# Tuning a minibinder for a Desulfosporosinus helix-turn-helix protein

The target is a helix-turn-helix protein from Desulfosporosinus, possibly one domain of a larger chain. The site lies on its C-terminal helices and nearby loops, where hydrophobic side chains mix with charged ones.

Target sequence: MSNNIQEVAGKNIRLFRQTRGLTQEKLAELVNVSSSYIGYLERGLRAPSLDLLARIGTALEVEPTVLLYTASEDSDPTLKKLNALLAGKNSKSINFLYEVAMAYFVSTSESA

Starting binder, a three-helix miniprotein of 63 residues: SNEVEEVIYRFLEEVAKVYGISEERFRRIYSNMVNVAKGADEEERQLLIEVLEILIEKLKEMQ

This is the structural model for those sequences.
Amino acid sequence: MSNNIQEVAGKNIRLFRQTRGLTQEKLAELVNVSSSYIGYLERGLRAPSLDLLARIGTALEVEPTVLLYTASEDSDPTLKKLNALLAGKNSKSINFLYEVAMAYFVSTSESA
Amino acid sequence: SNEVEEVIYRFLEEVAKVYGISEERFRRIYSNMVNVAKGADEEERQLLIEVLEILIEKLKEMQ
Repeated sequence: MSNNIQEVAGKNIRLFRQTRGLTQEKLAELVNVSSSYIGYLERGLRAPSLDLLARIGTALEVEPTVLLYTASEDSDPTLKKLNALLAGKNSKSINFLYEVAMAYFVSTSESA
Repeated sequence: SNEVEEVIYRFLEEVAKVYGISEERFRRIYSNMVNVAKGADEEERQLLIEVLEILIEKLKEMQ
């Protein structure tokens, strides 16, 4: 776990912004700050207020708490990519992926 | 539609290279995954493709 929540928030903001296809300028417009300020947030050089974090969460279509969540510092980069891709997807889409995963793991215990 | 089936096949090829699965198990897993994917709408199929491409990349790194 990162020792600096400011850095965690910045990395997550960048990750989710990039996954949504937004430039720093577009995110800044959506949350009414300068694009350079978004840059500082993403590099962990500024701490967002709770209000700003909530507005960023809305703009990125994630709960603000997701932006503060950190996996282990050694977390698998592939898991990070998957988490970013799947965040904000509706239940139907998530359930579909689960069914595909189960289809992969199914071994017939009934031995045909 | 065939795009999803192709990506599923490619994914299982990489799984087989890393973990060594039998031809029978390969075919059974492929059939099961394709059958579930046939019920999917276009958004779900595109999401599955994106997920599987990420996993294919990871599996290739493991070789």

Every structure and every effect on binding described here is computed, not measured. Mutations are always in the binder, and residues numbered 76 or higher always belong to the target. Each design is built on the running best and compared with it, beginning with the starting binder.

## Design 1

Is Tyr9Glu + Val15Leu + Arg28Lys predicted to make the binder stickier to the target?

Result: No, less sticky. In the starting binder, Val15 on helix 1 rests against target Tyr104, while Tyr9 and Arg28 make no lasting contact. A larger leucine might crowd that tyrosine, but the variant cannot be placed reliably, so the cause stays open.

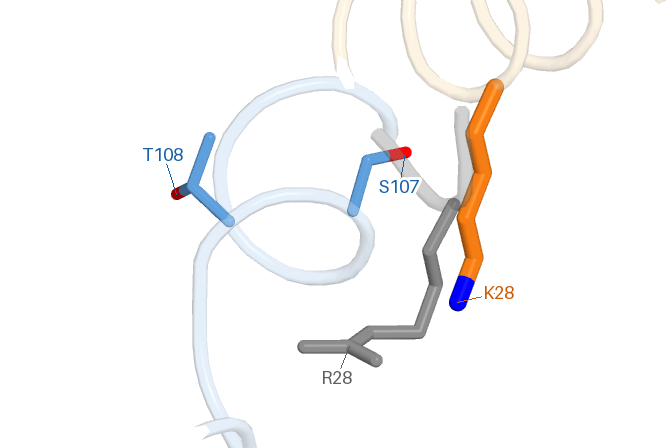
Arg28Lys near target Ser107 and Thr108, with the old side chain gray, the new one orange and target residues blue, as in all close-ups. Only one of the repeated predictions is pictured each time, with dashes for its possible hydrogen bonds; the text follows the consensus of the predictions, so the two can differ.

## Design 2

If we swap in Glu44Gln, does the modelled binder hold onto the target any differently?

Result: Not really; about the same as before. Glu44, on helix 3, lies against target Phe96 and forms a salt bridge with Lys92. Neutral glutamine keeps the packing but loses the bridge, and binder Asp41 also lets go of Lys92. These charge pairs seem to contribute little. The starting binder remains the running best.

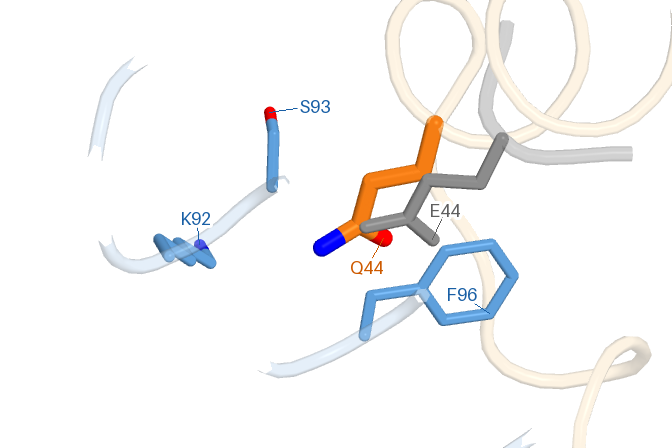
Glu44Gln with target Lys92, Ser93 and Phe96.

## Design 3

How does Val36Ile + Glu44Gln + Ile54Met rate in the prediction: helps, hurts or neutral?

Result: It hurts, leaving the binding position uncertain. Val36 on helix 2 normally meets target Phe96, Glu99 and Val100, while Ile54 on helix 3 meets Lys81 and Leu82. Since Glu44Gln alone is harmless, suspicion falls on reshaping one or both of these hydrophobic contacts.

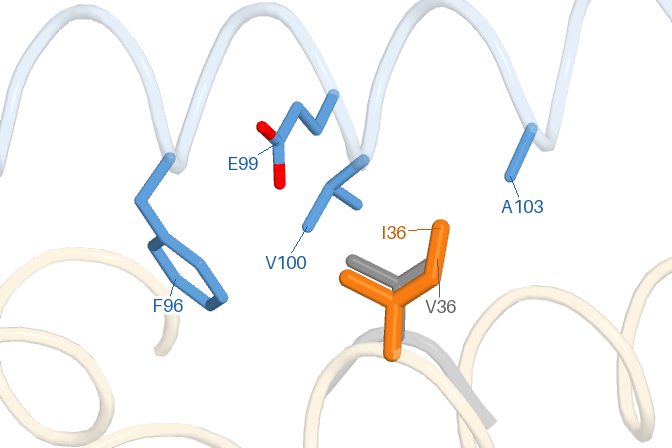
Val36Ile with target Phe96, Glu99, Val100 and Ala103.

## Design 4

Does Glu43Asp + Val51Leu impair predicted binding?

Result: Yes, it is impaired, and no dependable arrangement emerges. Both positions are on helix 3. Glu43 has no steady partner, whereas Val51 sits against target Leu82 and Leu97. Leucine may be too long for that space, though the two mutations are not tested separately.

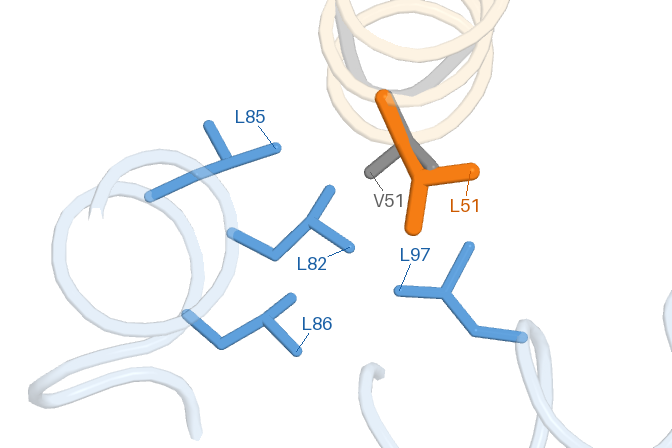
Val51Leu with target Leu82, Leu85, Leu86 and Leu97.

## Design 5

Should we expect Glu44Gln + Lys58Arg to make the binder stickier?

Result: Yes, it is predicted to be stickier. Gln44 again keeps its contact with target Phe96. Near the end of helix 3, Arg58 preserves the lysine's salt bridge to Asp76 and its packing on Thr78, and adds a hydrogen bond to Thr78. Because Glu44Gln alone is neutral, the gain probably comes from arginine, whose broad tip can serve two partners. Both mutations enter the running best.

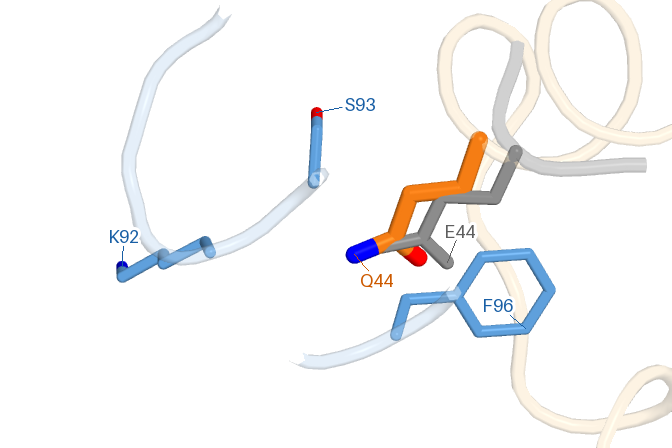
Glu44Gln beside target Lys92, Ser93 and Phe96.

## Design 6

With Phe11His + Leu48Lys swapped in, does the predicted hold change?

Result: Yes, it weakens greatly, and the model finds no convincing fit. Phe11 on helix 1 had leaned on target Tyr104, and Leu48 on helix 3 had nestled among Phe96, Leu97 and Val100. Both replacements are more polar, and burying lysine's charge would be especially costly, although either could be responsible.

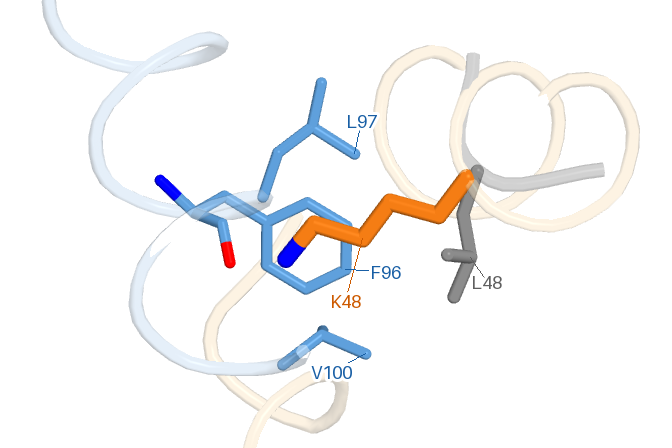
Leu48Lys laid onto the earlier design's pose, with target Phe96, Leu97 and Val100.

## Design 7

Is Glu24Lys + Arg25Lys + Ala40Gly expected to help, hurt or be neutral?

Result: It helps in the model. On helix 2, position 24 stays clear of the target, and Lys25 keeps the hydrogen bond that Arg25 makes to the backbone of target Thr108. In the following loop, Gly40 gives up most of alanine's contact with Phe96. These contacts do not explain the gain. All three mutations join the running best.

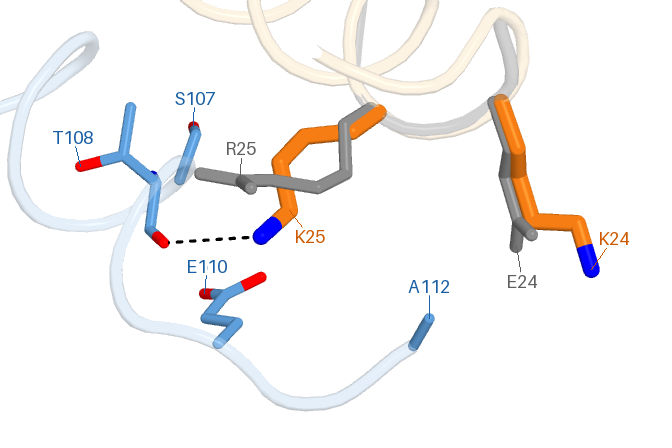
Arg25Lys and Glu24Lys near target Ser107, Thr108 and Glu110.

## Design 8

Does Leu47Gln impair the computed binding?

Result: Yes, severely. Leu47, on helix 3, is surrounded by target Leu85, Leu86, Lys89 and Leu97. With glutamine there, the binder has no well-defined place on the target. The two side chains are similar in size, so the likely problem is a polar amide in a greasy pocket that offers it few hydrogen bonds.

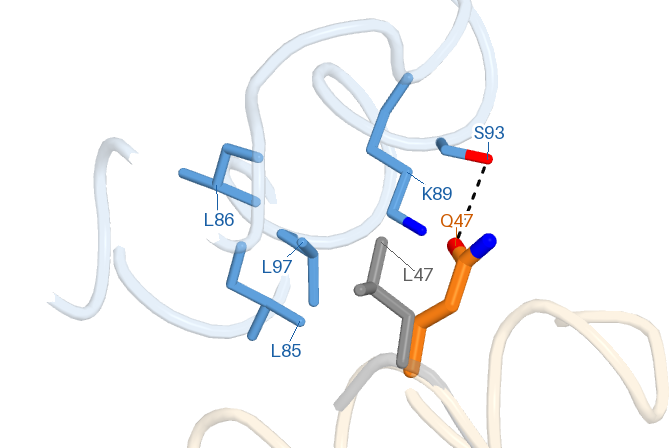
Leu47Gln with target Leu85, Leu86, Lys89 and Leu97.

## Design 9

Does Val15Gly + Lys25Phe + Arg28Lys make the modelled binder stickier?

Result: No, far less sticky. Gly15 loses valine's contact with target Tyr104. Phe25 cannot make the side-chain hydrogen bond to the Thr108 backbone, and Lys28 drops the bond that Arg28 makes to the Ser107 backbone in the running best. Three attachments vanish together, so their individual worth is unknown.

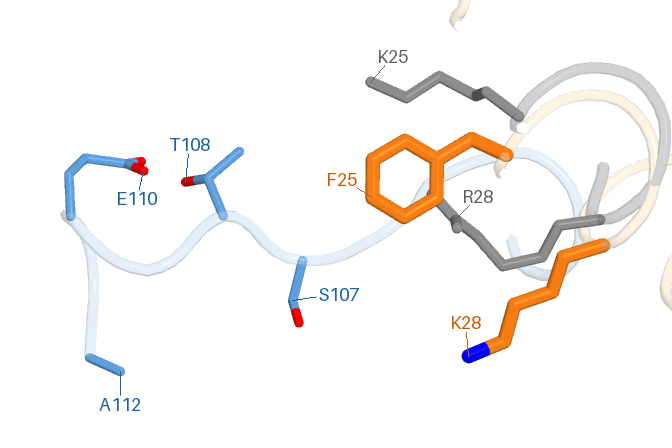
Arg28Lys and Lys25Phe near target Ser107, Thr108 and Glu110.

## Design 10

If we swap in Gln44Tyr + Leu47Ile + Ile54Lys, is the binder predicted to hold on differently?

Result: Yes, it loses much of its hold, and its placement becomes unreliable. All three positions are helix 3 contacts. Tyrosine adds bulk where Gln44 met target Phe96, isoleucine changes the branching in the Leu47 pocket, and lysine brings positive charge where Ile54 met Lys81 and Leu82. Any of these could upset the fit.

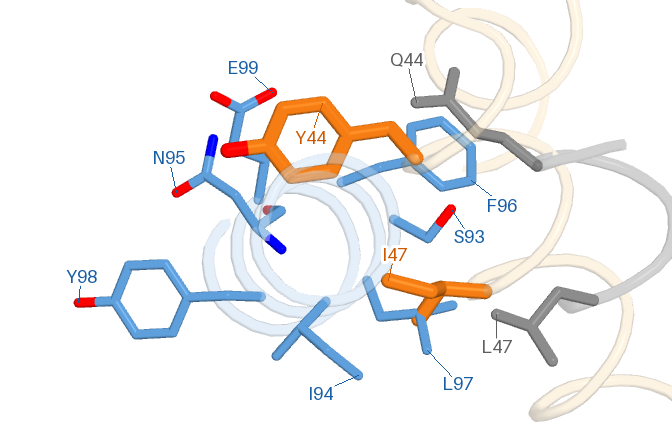
Leu47Ile and Gln44Tyr laid onto the earlier design's pose, with target Ser93, Phe96 and Leu97.

## Design 11

What is the predicted verdict on Ile29Ala: helps, hurts or neutral?

Result: It helps. Ile29, on helix 2, presses against target Tyr104, Ser107 and Thr108, whereas alanine only grazes the latter two. In exchange, binder Arg28 gains packing on Ser107 and Met33 on Val100. Removing bulk may let the helix settle more snugly. This becomes the running best.

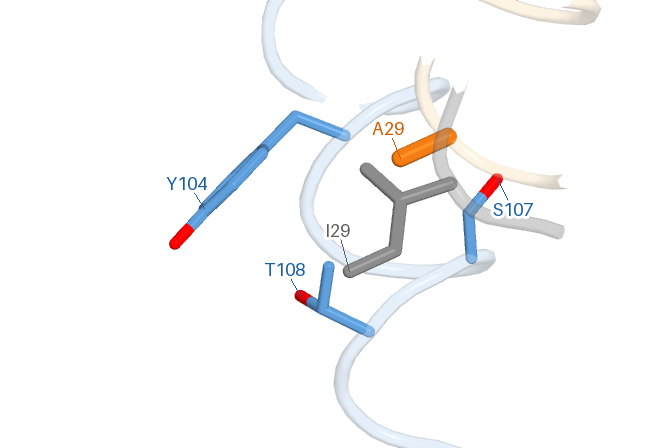
Ile29Ala with target Tyr104, Ser107 and Thr108.

## Design 12

Is Lys25Asn + Leu47Gln + Leu48Gln expected to impair binding?

Result: Yes, predicted binding suffers badly, with no trustworthy complex. Asparagine may be too short to reach target Thr108 as Lys25 does, and the glutamines replace leucines that cover the patch around Leu97. Leu47Gln is already very damaging alone, so we learn little about the other two.

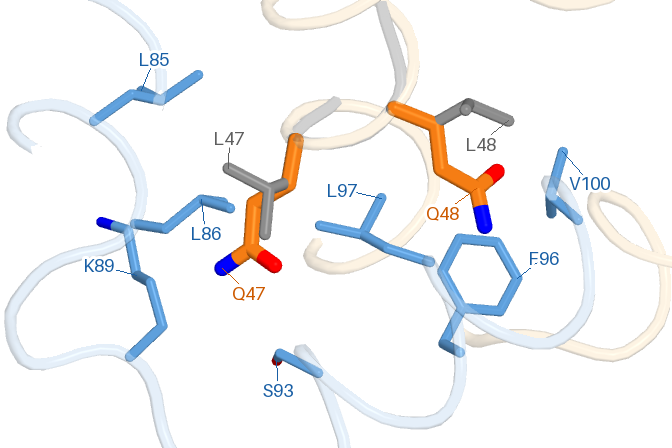
Leu47Gln and Leu48Gln laid onto the earlier design's pose, with target Leu85, Phe96, Leu97 and Val100.

## Design 13

Would Val36Ala + Glu50Ile + Val51Gly make the binder stickier in the model?

Result: No, less sticky. Ala36 keeps target Val100 but loses Glu99, and Ile50 lies on Leu85 just as glutamate did. Gly51 loses Leu97 and only brushes Leu82 and Leu85. Elsewhere, binder Leu47 leaves Leu86 while Gln44 picks up Ser93. Trimming two valines probably leaves gaps, and glycine may also loosen helix 3.

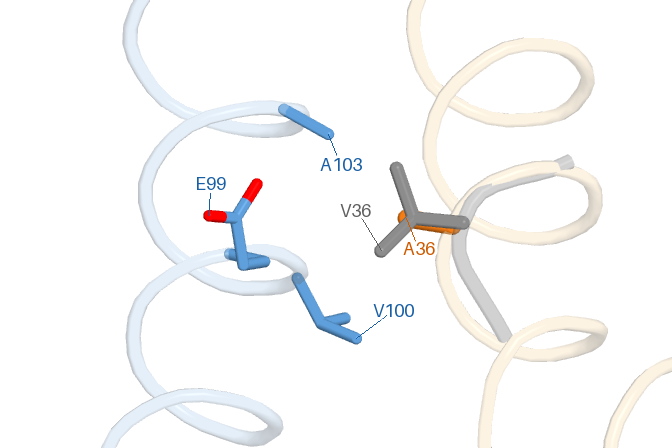
Val36Ala with target Glu99, Val100 and Ala103.

## Design 14

Swap in Met33Trp + Val36Ile + Glu57Gln: does the computed hold differ?

Result: Yes, it is much weaker, and the model cannot settle on a position. Flexible Met33, on helix 2, had fitted against target Val100, Ala103 and Tyr104, with Val36 nearby on Glu99 and Val100. Enlarging both may overfill this region. Gln57 also removes the charge that paired with Lys81, so crowding is only one candidate.

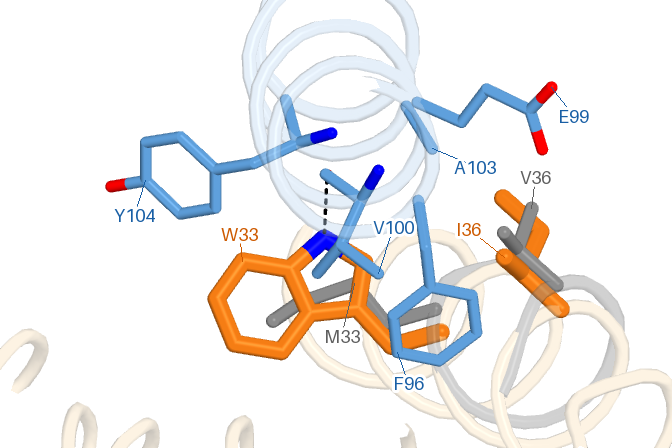
Met33Trp and Val36Ile with target Glu99, Val100, Ala103 and Tyr104.

## Design 15

Rate Arg28His + Asn32Leu + Ile54Gly: is it predicted to help, hurt or be neutral?

Result: It hurts greatly, and the binding geometry is left unresolved. Arg28 and Asn32 on helix 2 had both hydrogen-bonded to target Ser107. Histidine has less reach than arginine, and leucine has no polar group. Gly54 also removes the side chain covering Lys81 and Leu82. The damage could arise at either end of the interface.

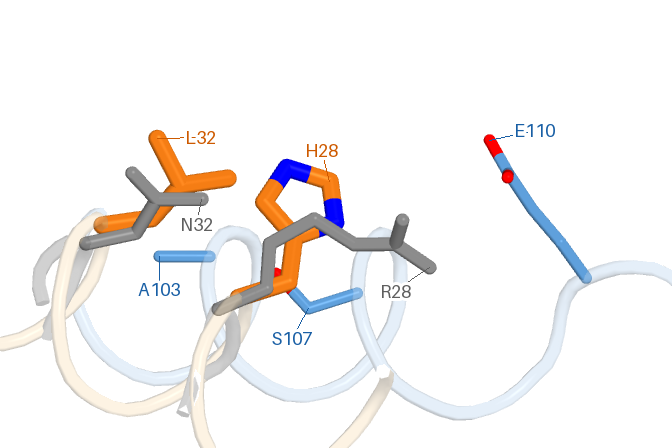
Arg28His and Asn32Leu with target Ala103, Ser107 and Glu110.

## Design 16

Does Glu50Gln impair binding in the prediction?

Result: No; it is left essentially intact. Glutamine rests on target Leu85 just as glutamate does, suggesting that this helix 3 contact does not need the charge. The running best keeps Glu50.

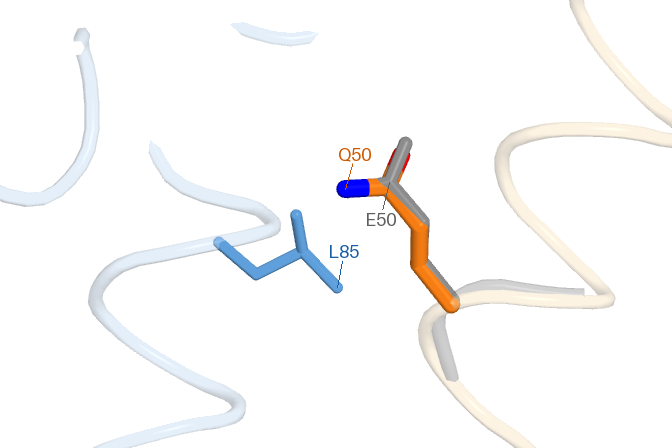
Glu50Gln with target Leu85.

## Design 17

Is the binder expected to be stickier with Phe11Leu + Glu50Val + Arg58Met?

Result: No, it is predicted to be far less sticky, with no clear docking position. Leu11 removes the aromatic ring that met target Tyr104, and Val50 shortens the side chain on Leu85. Met58 cannot reproduce arginine's salt bridge to Asp76 or its hydrogen bond to Thr78. That loss fits the lesson of design 5, but is not isolated here.

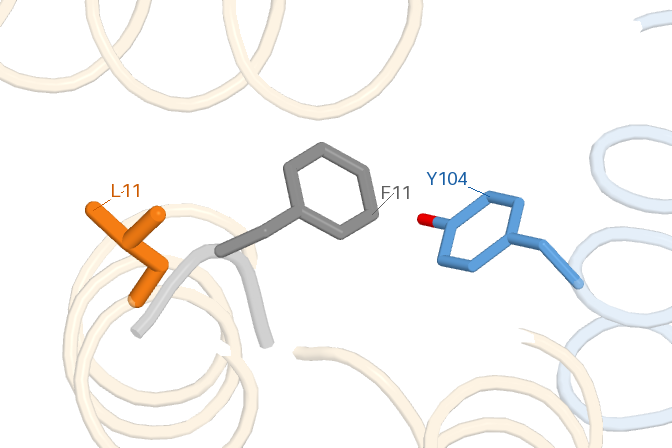
Phe11Leu laid onto the earlier design's pose, with target Tyr104.

## Design 18

If we swap in Leu12Ala + Ala37Val + Gln44Met, does the modelled hold change?

Result: Yes, it falls sharply. Ala12 on helix 1 loses leucine's contact with target Tyr104. Val37 on helix 2 now packs on Phe96, which alanine only skimmed, and Met44 keeps Phe96 while adding Lys92. Binder Ala29 gains Tyr104, but Met33 loses Ala103. The new contacts apparently cannot offset the disturbance around Tyr104, though no single mutation can be blamed.

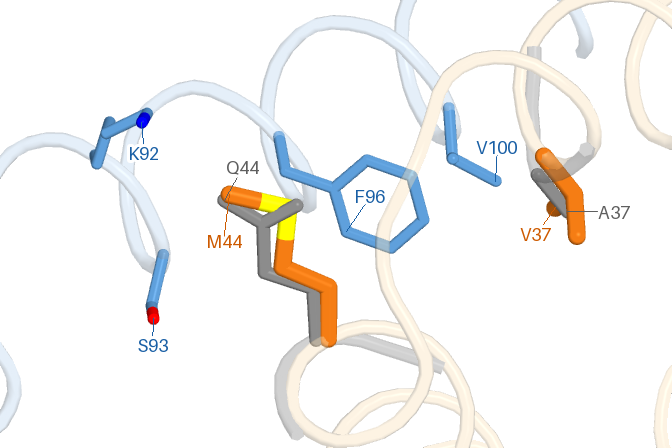
Gln44Met and Ala37Val with target Lys92, Phe96 and Val100.

## The resulting binder

The overall best is design 11, which carries Glu24Lys + Arg25Lys + Ile29Ala + Ala40Gly + Glu44Gln + Lys58Arg. It is predicted to bind far better than the starting binder, with a confidently modelled interface.

Final sequence: SNEVEEVIYRFLEEVAKVYGISEKKFRRAYSNMVNVAKGGDEEQRQLLIEVLEILIERLKEMQ

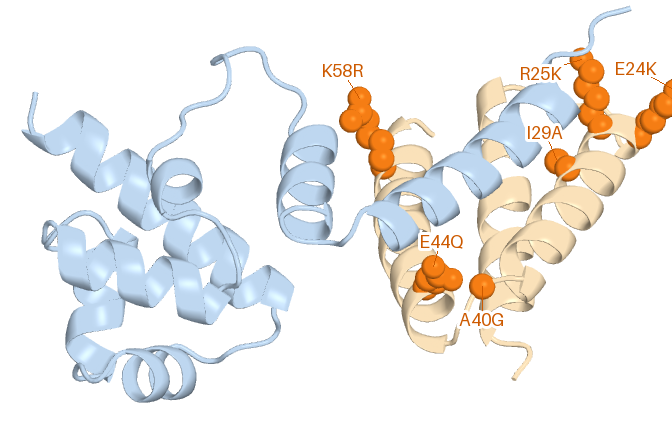
The whole final complex, with the target pale blue, the binder pale orange and side chains that differ from the start as orange spheres.

## What this target wants

The predictions favor a hydrophobic face on binder helix 3, with Leu47, Leu48, Val51 and Ile54 covering the target's Leu82, Leu85, Leu86, Phe96, Leu97 and Val100. Binder Phe11, Leu12, Val15 and Met33 gather around target Tyr104, and Val36 meets Val100. The evidence is most direct for Leu47, since the others change only in combinations. At binder position 29, small alanine is favored over isoleucine.

Around this core, the favored design uses polar side chains. Binder Arg58 engages target Asp76 and Thr78, and Glu57 pairs with Lys81. At the other end, binder Lys25, Arg28 and Asn32 hydrogen-bond to target Thr108 or Ser107. Binder positions 44 and 50 accept glutamate or glutamine about equally.

The predictions argue against putting polar groups into the hydrophobic face, above all at position 47. More tentatively, they discourage enlarging or trimming the other core side chains and removing the hydrogen-bonding groups at either end.